How can an antibody grip a surface where charged and polar side chains lie among small hydrophobic ones? Each polar group it buries gives up water and needs a new partner, while each nonpolar patch needs a close fit. The site on the thiamine biosynthesis protein ThiS poses this problem across its strands and loops. No assay was performed, and every structure and binding effect here is a model's prediction.

ThiS sequence: MNPPVDTSTHTPAHAPVTVSVNGEPREVAPGTALDALVGTLTEAHSGVAAALNETVVPRAQWPLTPLAEGDRVEVLTAVQGG

Starting antibody Fv: VH: QVQLQESGPGLVKPSETLSLTCTVSGGSISGLGYYWGWIRQPPGKGLEWIGSIHYSGSTNYNPSLKSRVTISVDTSKNQFSLKMNSMTAADTAVYYCARIERRIVGGEYPTLIRFVDYWGQGTLVTVSS VL: QSALTQPPSVSGAPGQRVAISCTGSSADSGAFGNVHWYQQLPRTAPKLLIYGNSYRPSGVPDRFSGSQSGTSASLVITGLQPEDEADYFCQSYGRSVGALVFGTGTKVTVL

Co-folded model of the target and the binder:
Amino acid sequence: MNPPVDTSTHTPAHAPVTVSVNGEPREVAPGTALDALVGTLTEAHSGVAAALNETVVPRAQWPLTPLAEGDRVEVLTAVQGG
Amino acid sequence: QVQLQESGPGLVKPSETLSLTCTVSGGSISGLGYYWGWIRQPPGKGLEWIGSIHYSGSTNYNPSLKSRVTISVDTSKNQFSLKMNSMTAADTAVYYCARIERRIVGGEYPTLIRFVDYWGQGTLVTVSS
Amino acid sequence: QSALTQPPSVSGAPGQRVAISCTGSSADSGAFGNVHWYQQLPRTAPKLLIYGNSYRPSGVPDRFSGSQSGTSASLVITGLQPEDEADYFCQSYGRSVGALVFGTGTKVTVL
């Protein structure tokens, strides 16, 4: 007997997600988190900030922030003293 | 010290295309930090944002002007440009290029803000037959 | 897209205080966020005066101050000086369009 077809609504395993980074369209793998995206833009360990859909995301939350279709990411250098 | 300088014709005939270039010196256009913008001011009047570009080529335009505006970037020349077609007398203005800084401010609820930290000197464009 | 509303002009004698209001739409009050101010001296380009409601860039005198509440922001000049005679513009960011939005401008006259 064939097992029943899995009716879960899991995202297709390899469908890319399109986000924008500083206005530029970027495809990322499903499940990509913000830290991985920022890492493709800069090797800096400090002085970098990110906002997702106009909301600042603290650095500790970047690995916990998965990207979704249509997300808008702004990555910038944080000015010391500002 | 970053400096921005507009260049292009000061006189444009009605229905023709305005073409302006902004040359950036003292800093790179190819950084993460900034958007690059065009802003105009009709004589004796207020400021109107035309549009902005990131060095990667992504643009955003004033909806009232979007159908006739193109902003582009040439990173090899450290320049960005404005084309505006179908010019009329109402488009007579001083045109400024601008560097738009992004910054995070606030303590409890940090927010992303956007403001012009450097302006070009401006160039008067007159639309006259 | 709507311009921010400013009074067309304000005036004061030297040494006095003037205030310039900048008012956004009440429909956008949650998005009226931080306001920036520019000074435009006669026949010159605008210059950043205040950003993020109240921060002064280096070189801006402390007689210039800014504040924001609700859909309204204010620029205050104390100890008004003749060289403060200029046009002043506020600016915010329109999140729905991704646009810089300028105020209508205020001429400050020193009597």

Antibody residues are marked HC (heavy chain) or LC (light chain) and numbered sequentially along each chain; unmarked residues belong to ThiS. Each variant is compared with the parent sequence, the best design up to that point.

## Variant 1

Problem: What does HC Arg103Ile, in CDR-H3, do to binding?

Solution: The variant is expected to be a weaker binder. HC Arg103 only grazes Leu76 and Val79, and with isoleucine the complex cannot be modelled reliably. Such light contacts do not explain the loss. The arginine stays.

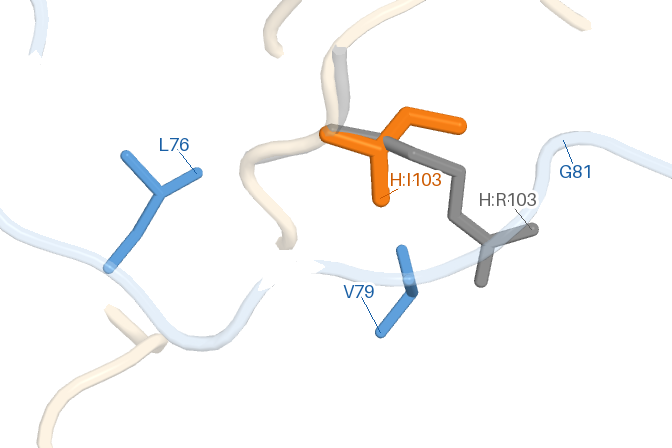
HC Arg103Ile near Leu76, Val79 and Gly81, with the old side chain gray, the new one orange and target residues blue. Dashes in these pictures mark polar contacts in a single prediction; a bond that most other predictions lack is treated as absent in the text.

## Variant 2

Problem: How does the neighboring change HC Arg102Ala fare?

Solution: A much weaker binder is expected. HC Arg102 forms a salt bridge with Glu74, hydrogen-bonds to Asn22 and the Val75 backbone, and lies against Leu76. Alanine has neither the reach nor the polar groups for this, which probably explains why no dependable binding mode emerges. The change is dropped.

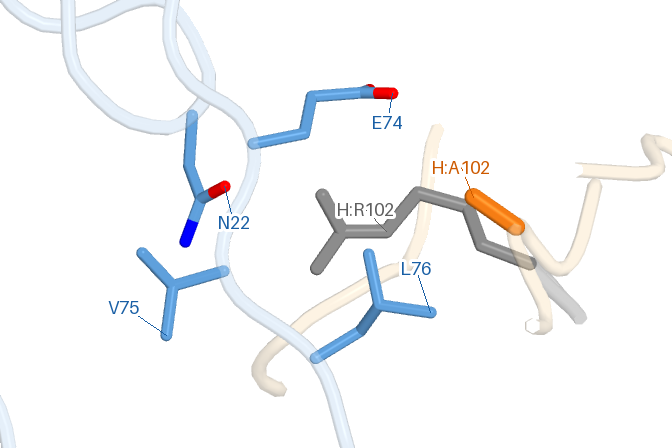
HC Arg102Ala with Asn22, Glu74, Val75 and Leu76.

## Variant 3

Problem: What follows from HC His54Tyr, in CDR-H2?

Solution: This variant is expected to be a stronger binder. Histidine simply rests against Asn22, whereas tyrosine keeps that contact and adds a hydrogen bond. HC Tyr35 also gains a bond to the Asn22 backbone. Better polar pairing with this loop is the likely benefit, and the variant becomes the parent sequence.

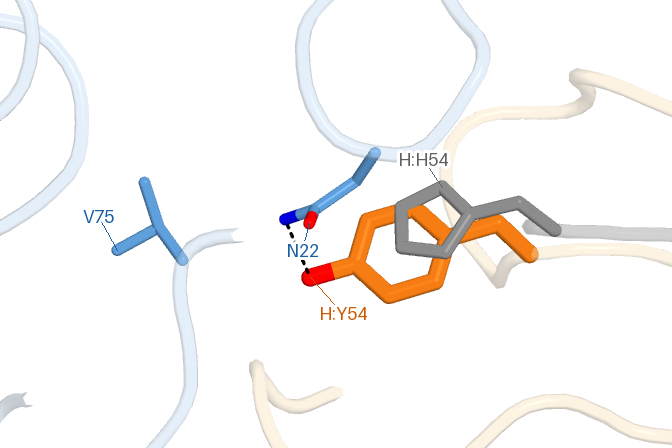
HC His54Tyr beside Asn22 and Val75.

## Variant 4

Problem: What is the effect of HC Leu32Thr + HC Tyr34Lys, both in CDR-H1?

Solution: The pair is expected to make a much weaker binder. In the parent sequence, HC Leu32 touches Val75 and HC Tyr34 has no consistent target contact; the variant cannot be placed with confidence. Lost hydrophobic contact or a disturbed loop could be responsible, but the changes cannot be separated. Neither is kept.

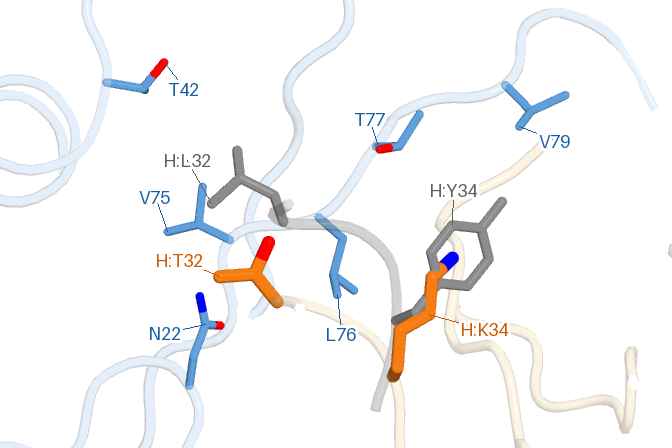
HC Leu32Thr + HC Tyr34Lys, with target residues including Val75, Leu76 and Thr77.

## Variant 5

Problem: How does HC Ser56Lys + LC Gly98Arg, in CDR-H2 and CDR-L3, compare?

Solution: A stronger binder is expected. HC Ser56 only brushes Glu24, while lysine lies along it. LC Gly98 has no lasting contact, while arginine reaches Arg72. HC Ser58 gains hydrogen bonds to Glu24 and LC Tyr55 meets Gly82, although the HC Tyr35 bond to Asn22 and the LC Arg95 contact with Glu54 disappear.

Both new side chains sit near like charges, HC Lys56 by Arg26 and LC Arg98 by Arg72, so the added contact seems to outweigh any repulsion. Neither change can be credited alone, and both enter the parent sequence.

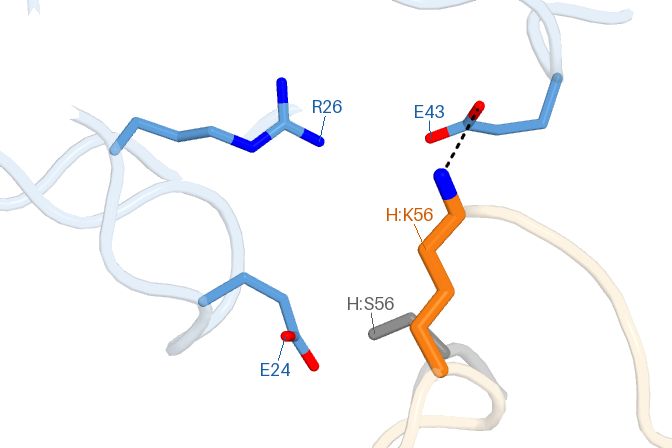
HC Ser56Lys with Glu24, Arg26 and Glu43.

## Variant 6

Problem: What happens with HC Tyr55Leu, in CDR-H2?

Solution: The variant is expected to be a much weaker binder. HC Tyr55 makes no persistent contact with ThiS, yet leucine leaves the binding mode uncertain. Contacts offer no explanation, though the ring may support its own loop. Tyrosine stays.

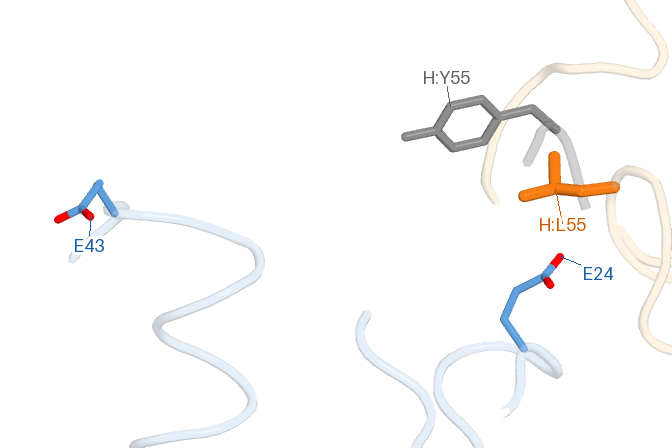
HC Tyr55Leu with Glu24 and Glu43.

## Variant 7

Problem: What does the isomeric change HC Ile104Leu do in CDR-H3?

Solution: It is expected to give a weaker binder. Isoleucine touches Val56 and Leu76; leucine keeps Val56 but trades Leu76 for Ala49, and LC Tyr55 loses Gly82. The two are similarly hydrophobic, so branching probably decides the fit. Isoleucine is retained.

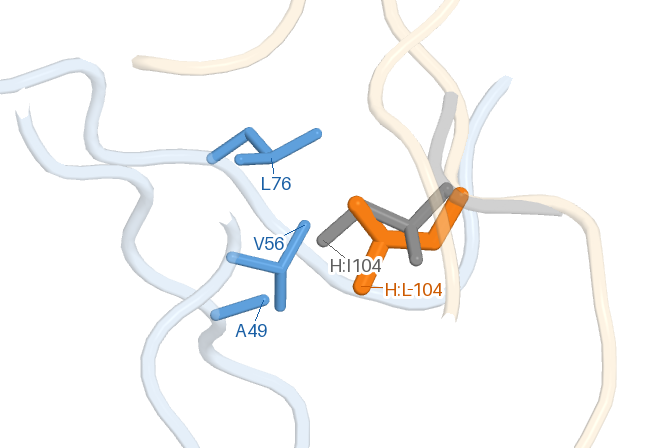
HC Ile104Leu among Ala49, Val56 and Leu76.

## Variant 8

Problem: How does HC Pro110Leu + LC Arg98Ile, in CDR-H3 and CDR-L3, turn out?

Solution: A weaker binder is expected. HC Leu110 meets Val56 as proline does, but LC Ile98 gives up the contact with Arg72. LC Arg95 regains Glu54, while LC Tyr55 loses Gly82. Removing a like charge is not enough here; lost reach or the loss of proline's rigidity may be the cost. Both changes are discarded.

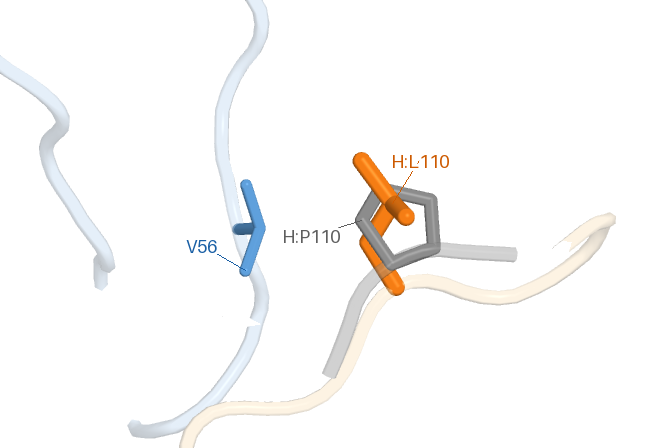
HC Pro110Leu next to Val56.

## Variant 9

Problem: What comes of HC Tyr35Trp + HC Thr111Ser, in CDR-H1 and CDR-H3?

Solution: This pair is expected to be a weaker binder. HC Tyr35 hydrogen-bonds to Glu74, whereas tryptophan merely skims Asn22 and Gly23. Either residue at HC 111 only grazes Val56. HC Arg114 gains a salt bridge to Glu74, HC Ser58 shifts its backbone partners, and LC Tyr55 loses Gly82. The missing tyrosine hydroxyl is a plausible cause, though it is not tested alone. The parent sequence stands.

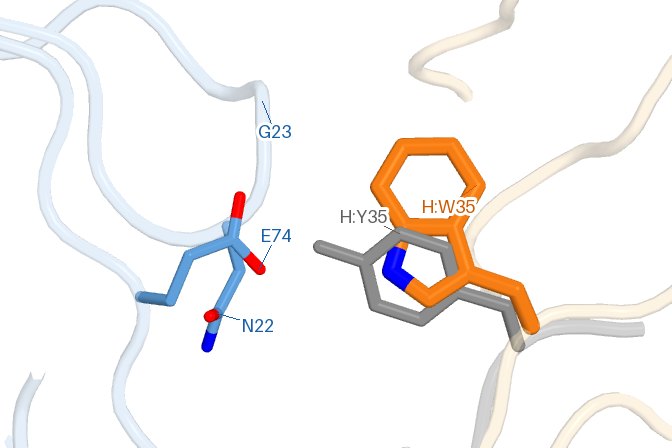
HC Tyr35Trp with Asn22, Gly23 and Glu74.

## Variant 10

Problem: What does HC Arg102Asn do?

Solution: The result is expected to be a much weaker binder. Asparagine hydrogen-bonds to Glu74, but arginine's salt bridge and its contacts with Asn22, Val75 and Leu76 are gone. HC Ser58 again shifts partners, and LC Tyr55 loses Gly82. Together with the alanine variant, this suggests a need for length and positive charge. Arginine stays.

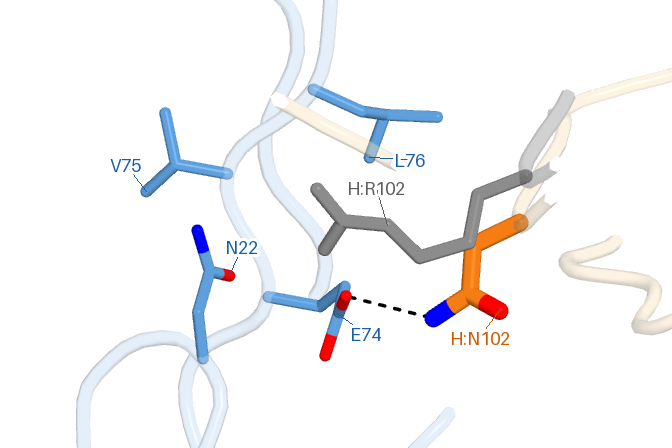
HC Arg102Asn with Asn22, Glu74, Val75 and Leu76.

## Variant 11

Problem: How does HC Tyr54Asp + HC Arg102Glu fare?

Solution: Expect a much weaker binder. The tyrosine that bonds to Asn22 and the arginine that pairs with Glu74 are both replaced, and no reliable complex is found. A glutamate facing Glu74 would probably be repelled, but each change's share is unknown. Neither goes forward.

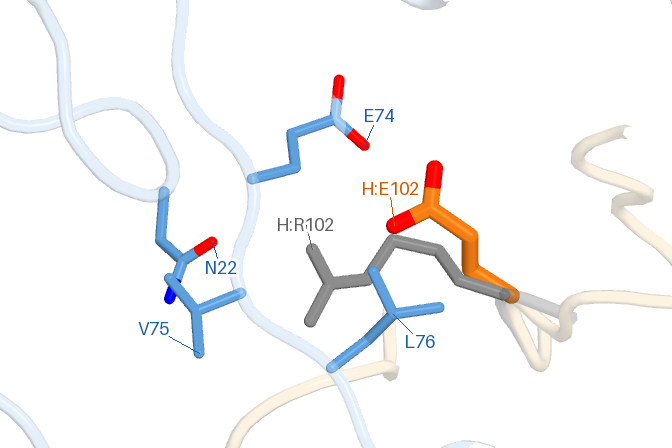
HC Arg102Glu with Asn22, Glu74, Val75 and Leu76.

## Variant 12

Problem: What is the effect of HC Leu32Arg + LC Tyr55Ile, in CDR-H1 and CDR-L2?

Solution: The variant is expected to be a weaker binder. HC Leu32 rests against Thr77 in this parent sequence, while arginine makes only glancing contact with Asn22, Leu41, Thr42, Val75 and Thr77. LC Ile55 loses the tyrosine's contact with Gly82. Either loss may outweigh a new hydrogen bond from LC Arg95 to the Asn53 backbone. Both changes are dropped.

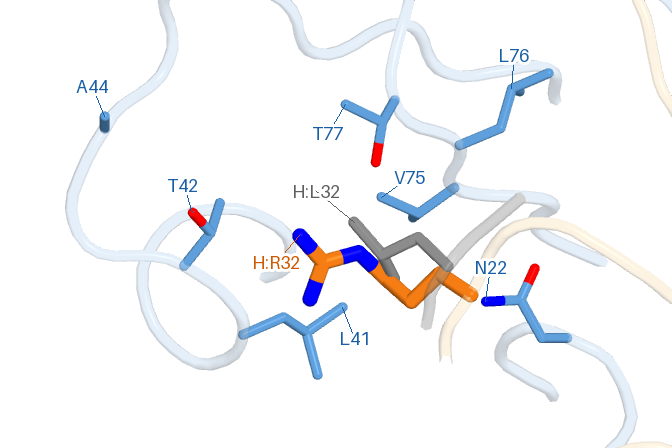
HC Leu32Arg with target residues including Leu41, Thr42, Val75 and Thr77.

## Variant 13

Problem: What follows from HC Gly33Asp, in CDR-H1?

Solution: This variant is expected to be a stronger binder. Glycine has no regular target contact, but aspartate nestles against Thr77 and hydrogen-bonds to its side chain and backbone. LC Arg95 also regains Glu54. A short carboxylate seems well matched to threonine's hydroxyl and backbone NH, and the change joins the parent sequence.

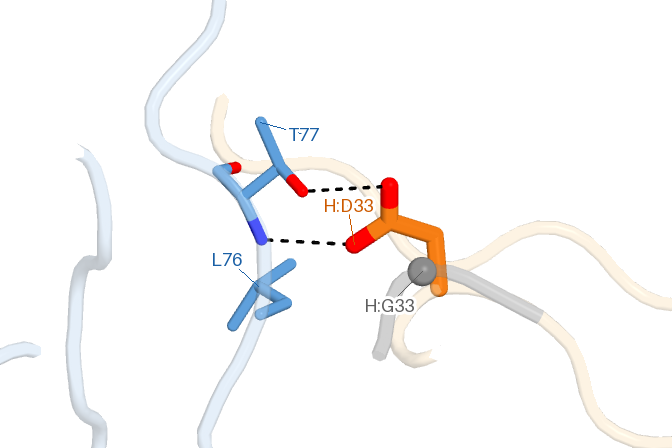
HC Gly33Asp beside Leu76 and Thr77.

## Variant 14

Problem: How does HC Asp33Val compare?

Solution: A weaker binder is expected. Valine still touches Thr77 but cannot hydrogen-bond through its side chain, and HC Leu32 loses Val75. Aspartate's advantage therefore seems to come from polar pairing more than from filling space. It is retained.

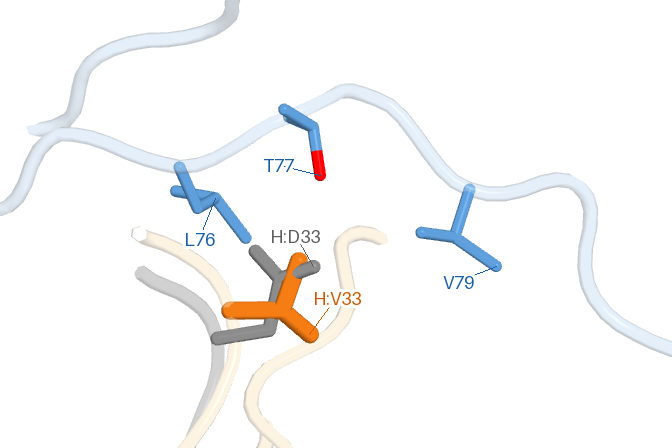
HC Asp33Val with Leu76, Thr77 and Val79.

## Variant 15

Problem: What happens with LC Tyr51His + LC Tyr93Met, in the framework and CDR-L3?

Solution: The pair is expected to give a much weaker binder. Neither residue at LC 51 holds a target contact. LC Tyr93 just brushes Glu54, methionine does not, and LC Arg95 loses Glu54 too. These small differences hardly explain so large a drop; the tyrosines may help brace the binding loops. Both stay.

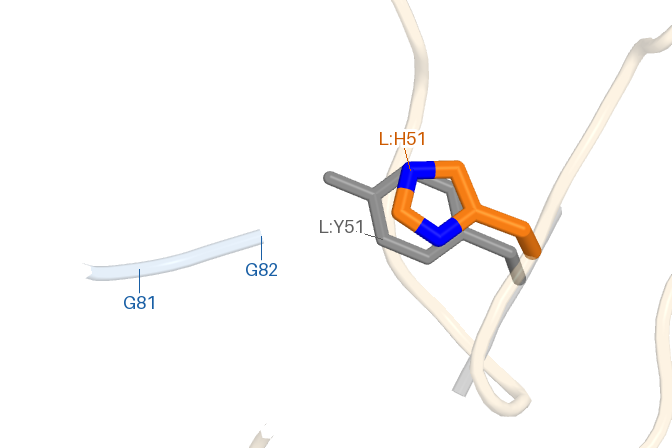
LC Tyr51His with Gly81 and Gly82.

## Variant 16

Problem: What does HC Leu32Ile + HC Lys56Arg do?

Solution: The variant is expected to be a comparable binder. Isoleucine keeps leucine's contacts with Val75 and Leu76 and adds Glu43. Arginine lies along Glu24 as lysine does and adds a salt bridge, but HC Ser58 loses its hydrogen bonds to Glu24. Gains and losses may cancel, and the parent sequence is unchanged.

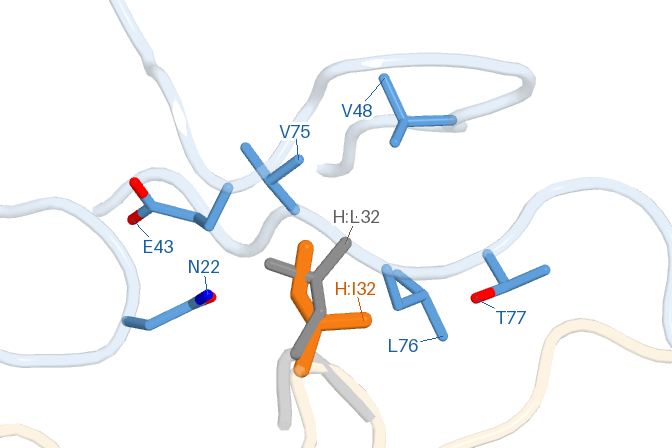
HC Leu32Ile with target residues including Glu43, Val75 and Leu76.

## The best design

Variant 13 is the best overall and is expected to be a much stronger binder than the starting Fv, with a confidently modelled interface. It carries HC Gly33Asp + HC His54Tyr + HC Ser56Lys + LC Gly98Arg.

Final sequence: VH: QVQLQESGPGLVKPSETLSLTCTVSGGSISGLDYYWGWIRQPPGKGLEWIGSIYYKGSTNYNPSLKSRVTISVDTSKNQFSLKMNSMTAADTAVYYCARIERRIVGGEYPTLIRFVDYWGQGTLVTVSS VL: QSALTQPPSVSGAPGQRVAISCTGSSADSGAFGNVHWYQQLPRTAPKLLIYGNSYRPSGVPDRFSGSQSGTSASLVITGLQPEDEADYFCQSYGRSVRALVFGTGTKVTVL

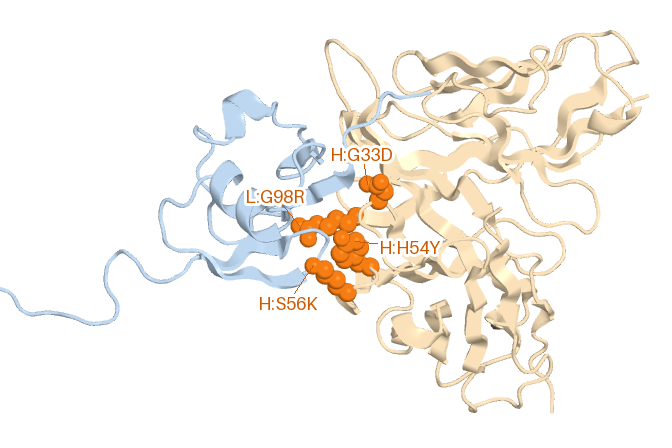
The final complex, with ThiS pale blue, the antibody pale orange and side chains that differ from the start as orange spheres.

## What ThiS wants from a binder

The predictions favor a long, positive side chain at HC 102, where arginine links Asn22, Glu74, Val75 and Leu76. Around it they favor hydrogen-bonding partners: HC Tyr54 for Asn22, HC Asp33 for Thr77 and probably HC Tyr35 for Glu74. HC Ser58 and a long basic residue at HC 56 engage Glu24, with support from the pairing of HC Lys56 and LC Arg98. HC Arg114 bridges to Glu54, though it is never varied.

The hydrophobic patch of Val56, Val75 and Leu76 appears to need a close fit, supplied by HC Ile104, HC Pro110, HC Leu112 and leucine or perhaps isoleucine at HC 32.

The predictions argue against short or acidic residues at HC 102, leucine at HC 104, valine at HC 33 and, less certainly, polar residues at HC 32. They also warn against treating residues with little target contact as free to change: replacing HC Arg103, HC Tyr55, or LC Tyr51 and LC Tyr93 together is expected to weaken binding.